Biochemist: The binder covers a helical surface of a hemerythrin domain-containing protein from Maricaulis sp., where nonpolar side chains lie among histidines and glutamates.

The target sequence is MPDIFERIRQDHDAARQLVDEIESTTERAGKKRDELFETFKIELWAHNRVEEATFYARLESKGEDEESLEAKNEHHMLNSLIEELDTMPKDNVEWSQKFHAFAELLSHHMEEEEEEFFDLGRQVFSSSETEILGKEFDSRKDAVKSAIAPVE

The starting binder, a 94-residue minibinder, is DEEEERYRLIKEDAREIEKLLKKGKNGKLSRKEFDELIRLIFRMYARISESNDPNNDEFWSIFWRLLDEFMAVLAKLKKRDRDDDDDDRKRRRR

Predicted starting complex, target first:
Amino acid sequence: MPDIFERIRQDHDAARQLVDEIESTTERAGKKRDELFETFKIELWAHNRVEEATFYARLESKGEDEESLEAKNEHHMLNSLIEELDTMPKDNVEWSQKFHAFAELLSHHMEEEEEEFFDLGRQVFSSSETEILGKEFDSRKDAVKSAIAPVE
Amino acid sequence: DEEEERYRLIKEDAREIEKLLKKGKNGKLSRKEFDELIRLIFRMYARISESNDPNNDEFWSIFWRLLDEFMAVLAKLKKRDRDDDDDDRKRRRR
């Protein structure tokens, strides 16, 4: 069973793959790009929401409020960029350029989580807490994805 | 007071971002400066969002303009990466 760190990293790796697939599309492949982006939008939204409800909520309970707020603000910014990308026509170069900028910001965010915030979690979580959080992440992510269309 | 301090900090973030973007457009942005630029973009966003007027059109107009300039810097960096023959320096992905 993956602990919370492995579970989040699995989602981050899946997100990296989707980003690579989206960036491999050309503006002429607008239908394919729409399909990939819709999948990515749902996955990222669900991931960020569940990450906040599990990993960051537990960090807050350990007194790490500043780091949790930082991560939530970064999620909010990334969600806002996704909303903007969602409203744009996707069959053009301007979309591609803005998506690339988003991808760089997302990459930085995921690396910061995997480096700095995971280390903080390792300092303050017990082994049993990390296993429980991993199971909770799975359960919540399945529930969130099943319940509703993506929400910003 | 605290609201004026917050507005000052947002304006300060914008100025620092502008300085780094100018360096990026001139091809002089180091890896560390690029990381700092991203950190400042996130911080400016957070400060606007946490302010007493999180729907302030002036600050958001400035922010989105700066993000457009960020895209221009990235286009320059992407072109430079395609011209590089040394492929071992991109260890940030798996």

Structural biologist: Its second and third helices lie across that surface. All structures and outcomes here are computed and would need testing by experiment. Each design is compared with the parent sequence, the best so far.

Biochemist: What does Ile38Lys do in the binder's second helix?

Structural biologist: Predicted binding is much weaker. Ile38 rests against the target's Leu105 and His108, whereas the lysine variant has no reliable placement on the target. A charge is probably costly at this nonpolar contact.

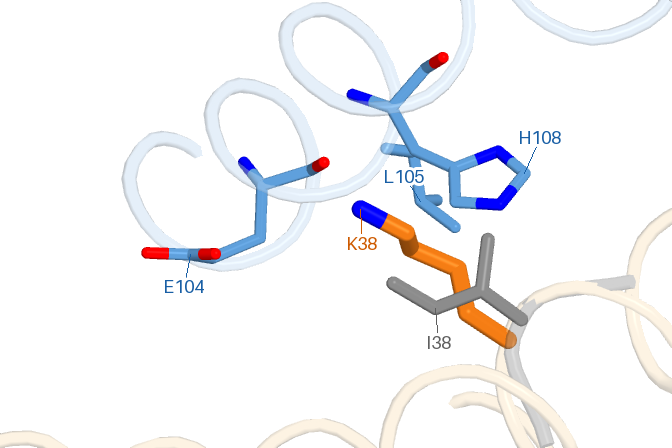
Ile38Lys overlaid on the parent's pose near target Leu105 and His108, with the old side chain gray, the new one orange and target residues blue. Each close-up shows one of several predicted models, with close polar atoms joined by dashes; the text goes by what most predictions agree on, which may be fewer bonds.

Biochemist: And Ile38Trp?

Structural biologist: Predicted affinity is far lower. Tryptophan keeps isoleucine's partners, reaches the target's His109 and hydrogen-bonds to its Glu74 and Glu112. But the binder shifts, and its Phe42 loses target Leu78 and Leu105. The ring seems too bulky for the original fit.

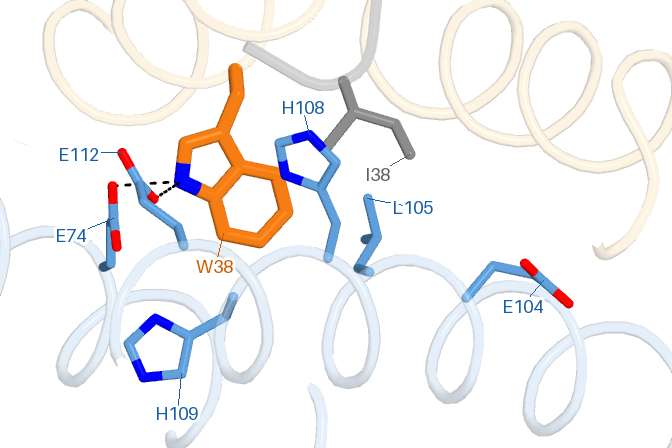
Ile38Trp with target Glu74, Leu105, His108, His109 and Glu112.

Biochemist: What about Ala46Ile/Phe63Asn/Arg94Ala?

Structural biologist: The combination is predicted to impair binding. Isoleucine touches target Asn73 as alanine does, and binder position 94 makes no lasting contact either way. In the third helix, the small, polar Asn63 loses phenylalanine's contact with target Met77. That could be the cost, though the substitutions are not separated.

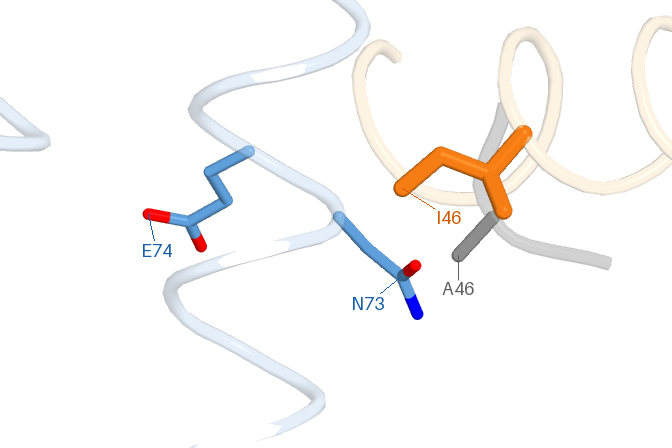
Ala46Ile beside target Asn73 and Glu74.

Biochemist: How does Ser49Gln/Leu74Phe/Arg93Gln fare?

Structural biologist: It is expected to hurt. Binder Ser49 grazes target His76, and glutamine merely brushes that residue and Asn73. Binder Leu74 lies against the target's His100, Ala101 and Glu104, while phenylalanine loses His100. Binder position 93 stays clear of the target. The rigid ring may fit poorly, but it cannot be blamed alone.

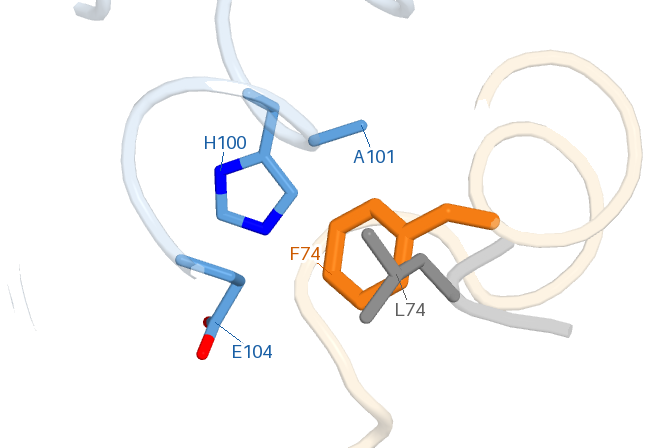
Leu74Phe with target His100, Ala101 and Glu104.

Biochemist: What happens with Ala46Lys by itself?

Structural biologist: Predicted binding is weaker. Both residues touch target Asn73, so the contacts do not explain it. This second-helix position may prefer a small side chain, which would also fit the design containing Ala46Ile.

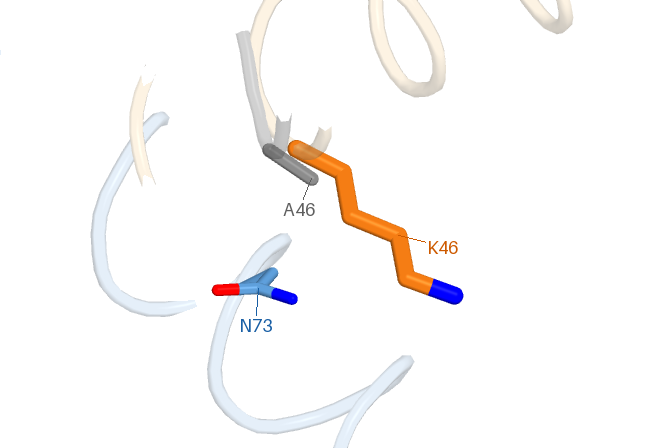
Ala46Lys beside target Asn73.

Biochemist: And Asp68Ser/Arg92Leu/Arg94Ile?

Structural biologist: Predicted affinity is essentially unchanged. Binder position 68 is in the third helix, the others are in the tail, and none engages the target persistently before or after. The starting sequence remains the parent.

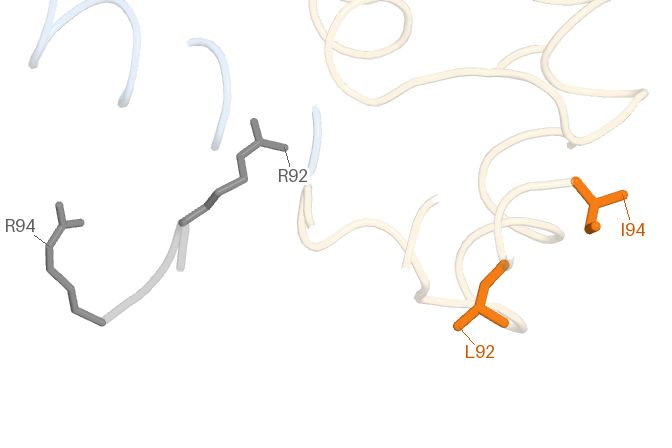
Arg92Leu and Arg94Ile, with the old binder overlaid on the new pose and no target residue near enough to draw.

Biochemist: What does Tyr45Trp do in the second helix?

Structural biologist: It is predicted to impair binding. Both rings lie against the target's His76, Met77 and Ser80, but only tyrosine hydrogen-bonds to His76 and Ser80. Its hydroxyl apparently supplies something that a larger aromatic surface cannot replace.

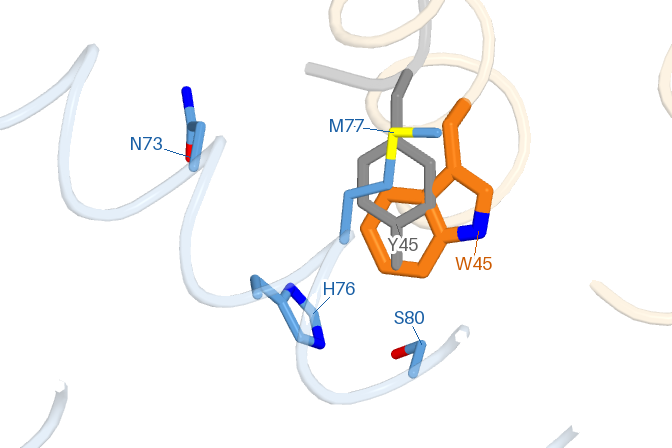
Tyr45Trp with target His76, Met77 and Ser80.

Biochemist: How about Ile38Val/Ile41His/Glu50Tyr, all in that helix?

Structural biologist: Predicted binding is far weaker. Valine retains the target's Leu105 and His108, but the more polar histidine only skims target Met77, where Ile41 packs. Tyrosine gives up Glu50's hydrogen bond to target Asn73. Binder Phe70 also loses target Ala101 and Leu105. The damage may well be shared.

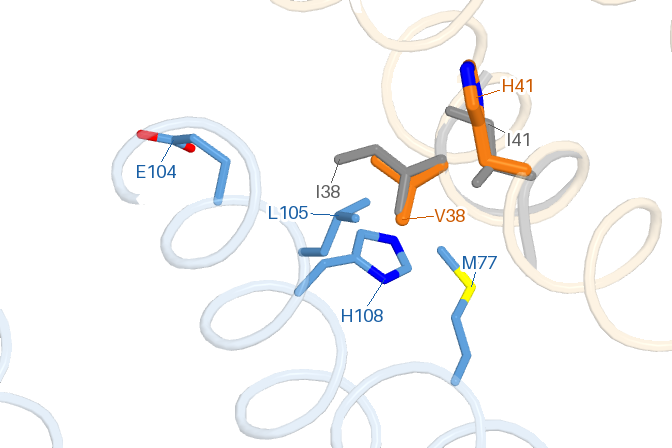
Ile38Val and Ile41His with target Met77, Leu105 and His108.

Biochemist: What comes of Glu5Arg/Ser49Arg/Asp84Asn?

Structural biologist: Predicted affinity is much higher, and this becomes the parent sequence. Where serine hardly reaches target His76, arginine packs against it and hydrogen-bonds to target Asn73. The binder's Phe34 and Ile38 also gain target Glu104, and its Glu50 gains target Leu69.

Arginine's reach and hydrogen-bond donors make it the likeliest cause, since binder positions 5 and 84 make no lasting target contact. Still, all three make the binder less negative, which could suit an acidic target, and none is isolated.

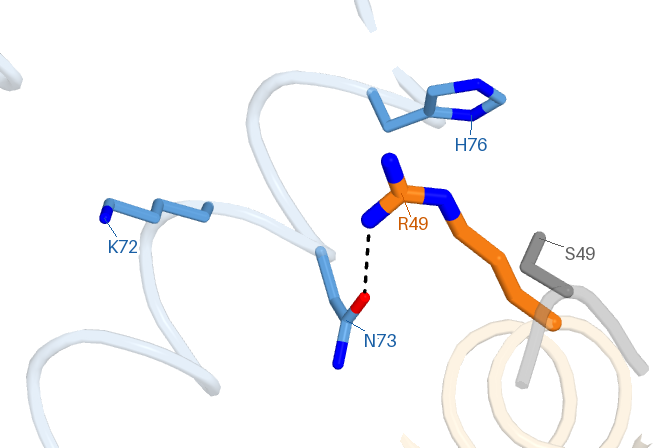
Ser49Arg with target Lys72, Asn73 and His76.

Biochemist: From that parent, what does Phe42Ile do?

Structural biologist: It is expected to hurt greatly. From the second helix, Phe42 spans the target's Glu74, Met77, Leu78 and Leu105. Isoleucine reaches neither leucine, and neighboring binder Ile41 loses target Met77, while binder Phe34 and Ile38 lose target Glu104. The ring probably fills a nonpolar hollow and steadies the helix around it.

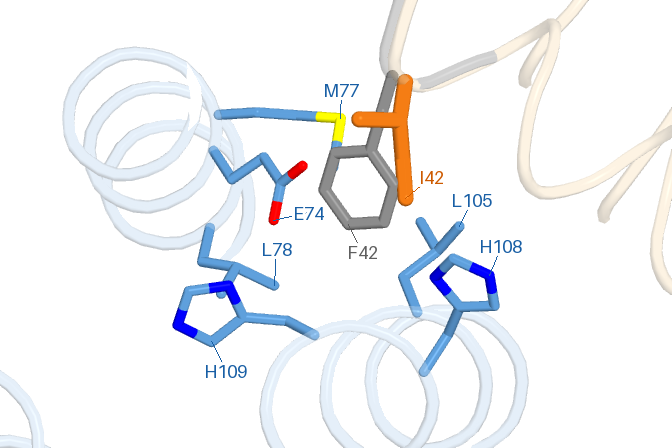
Phe42Ile with target Glu74, Met77, Leu78 and Leu105.

Biochemist: And Arg39Glu/Phe42Leu/Leu74Met?

Structural biologist: Predicted affinity drops sharply. Of Phe42's target partners, leucine keeps only Glu74, and binder Met74 loses target His100. Arg39 only brushes target His108; glutamate hydrogen-bonds to it but sits near the like charges of target Glu70 and Glu112. Binder Tyr45 also loses its bond to target Ser80. Losing the ring fits the Phe42Ile result, though repulsion may contribute.

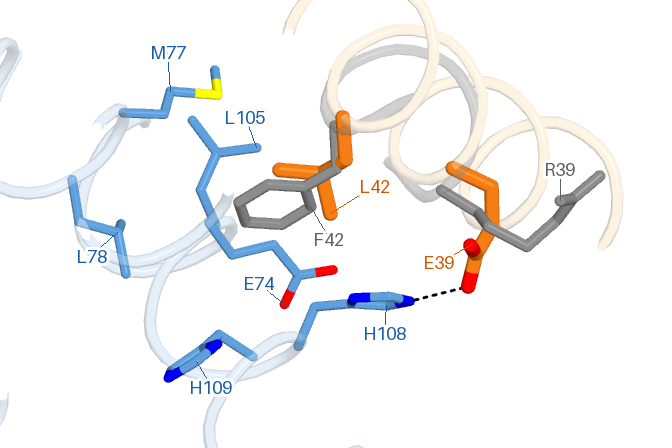
Phe42Leu and Arg39Glu with target Glu74, Met77, Leu78, Leu105 and His108.

Biochemist: What about Ile41Val/Leu74Met/Lys78Ile?

Structural biologist: Predicted binding is weaker. Valine still meets target Met77, and isoleucine touches target His100 as Lys78 does, but methionine lacks Leu74's contact with that histidine. Shorter side chains at binder positions 41 and 78 might loosen the fit, although the contacts identify no single cause.

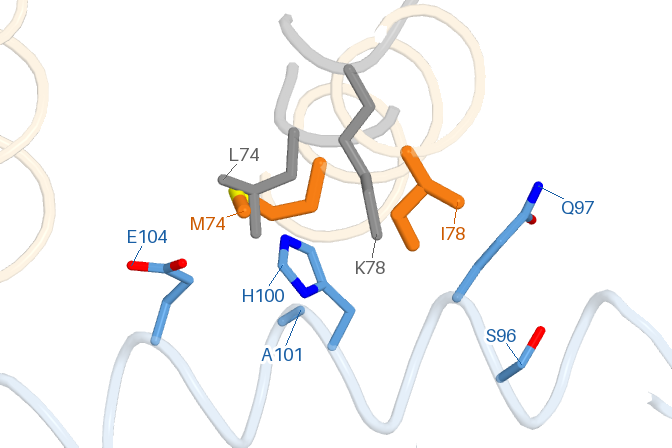
Leu74Met and Lys78Ile with target His100, Ala101 and Glu104.

Biochemist: How does Met71Ile fare in the third helix?

Structural biologist: It is predicted to improve binding and joins the parent sequence. In the preceding parent, methionine touches only target Lys98, whereas isoleucine also meets the target's Gln97 and Ala101. A branched, less flexible side chain seems to sit more snugly against this helix.

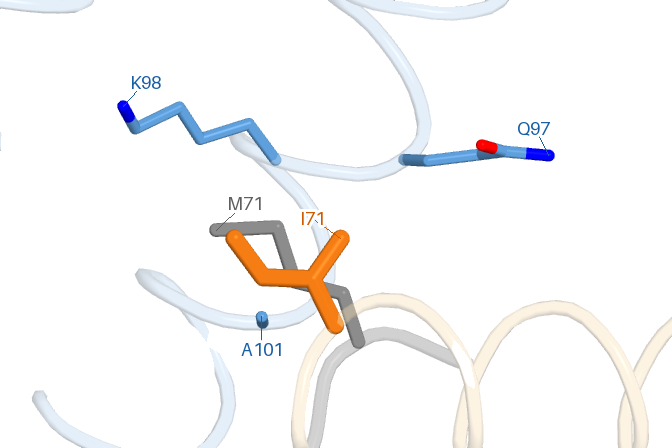
Met71Ile with target Gln97, Lys98 and Ala101.

Biochemist: And Asp35Lys/Leu74Met/Asp88Pro?

Structural biologist: Predicted affinity is about the same, so the parent stays. Binder position 35 skims target His108 with either residue, and position 88, in the tail, stays out of the interface. Here methionine keeps leucine's contacts with the target's His100, Ala101 and Glu104. It appears tolerable in this setting, which cautions against blaming it for the earlier losses.

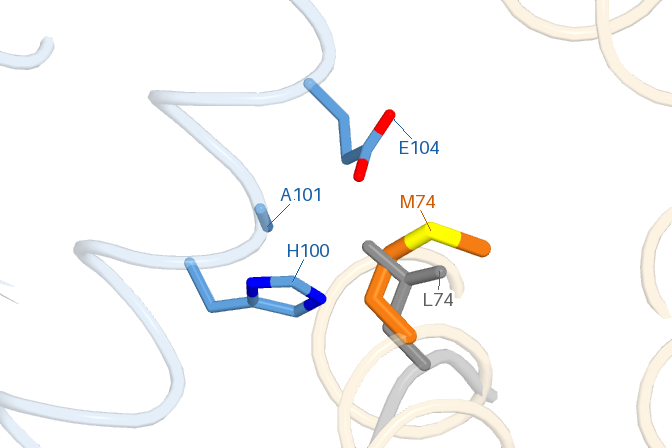
Leu74Met with target His100, Ala101 and Glu104.

Biochemist: What does Phe34Tyr/Tyr45Glu/Arg49Gln do in the second helix?

Structural biologist: Predicted binding is much weaker. Tyr34 hydrogen-bonds to target Glu104, where phenylalanine packs. Glu45 still bonds to target His76 and touches target Met77, but loses tyrosine's packing on His76 and its bond to target Ser80. Gln49 trades arginine's bond to target Asn73 for one to His76. The new bonds apparently cannot offset what is lost, though each substitution's share is unknown.

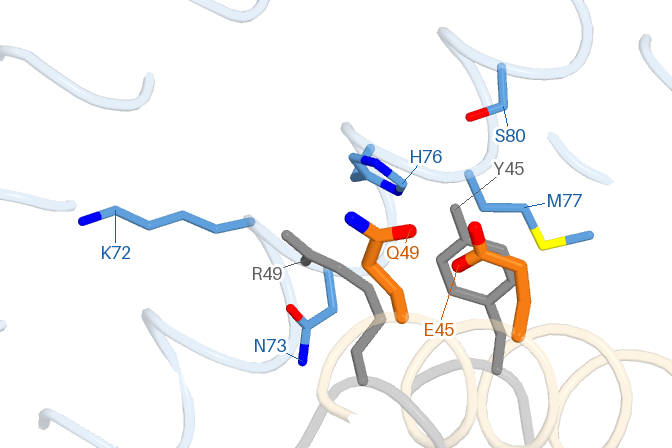
Tyr45Glu and Arg49Gln with target Asn73, His76, Met77 and Ser80.

Biochemist: Which design is best overall?

Structural biologist: The one carrying Glu5Arg/Ser49Arg/Met71Ile/Asp84Asn. Its predicted binding is far stronger than the starting binder's, and its interface is modelled with confidence.

Its sequence is DEEERRYRLIKEDAREIEKLLKKGKNGKLSRKEFDELIRLIFRMYARIRESNDPNNDEFWSIFWRLLDEFIAVLAKLKKRDRDNDDDDRKRRRR

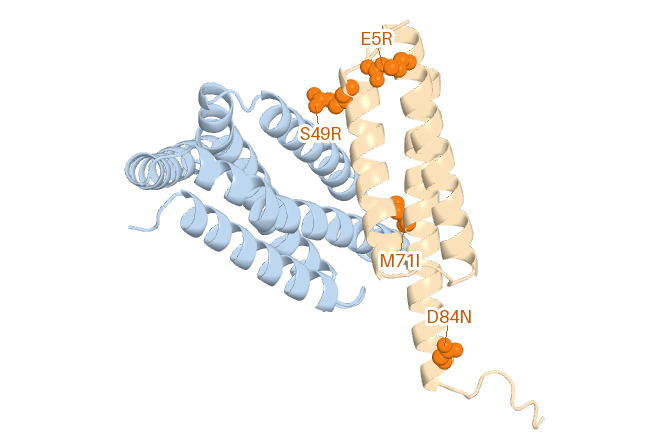
The final complex, with the target pale blue, the binder pale orange and side chains that differ from the start as orange spheres.

Biochemist: So what does this target want from a binder?

Structural biologist: The predictions favor a close-fitting nonpolar core. On the binder's second helix, that means an aromatic Phe42 reaching target Met77, Leu78 and Leu105, and a medium-sized aliphatic Ile38 against target Leu105 and His108. On the third, it means a branched Ile71 against target Gln97, Lys98 and Ala101, with leucine or perhaps methionine at 74. Binder Ile41, Phe63, Trp64, Leu67 and Phe70 complete this surface, though none is tested alone.

At the polar edge, they favor binder Tyr45 bonding to target His76 and Ser80, a small residue at 46 and, less certainly, Arg49 and Glu50 bonding to target Asn73. They argue against lysine or tryptophan at binder position 38, lysine at 46, and removing either the ring at 42 or the hydroxyl at 45. An acidic residue at 39, near the target's glutamates, is also suspect. Extra hydrogen bonds are not expected to help when they come at the cost of the core's fit.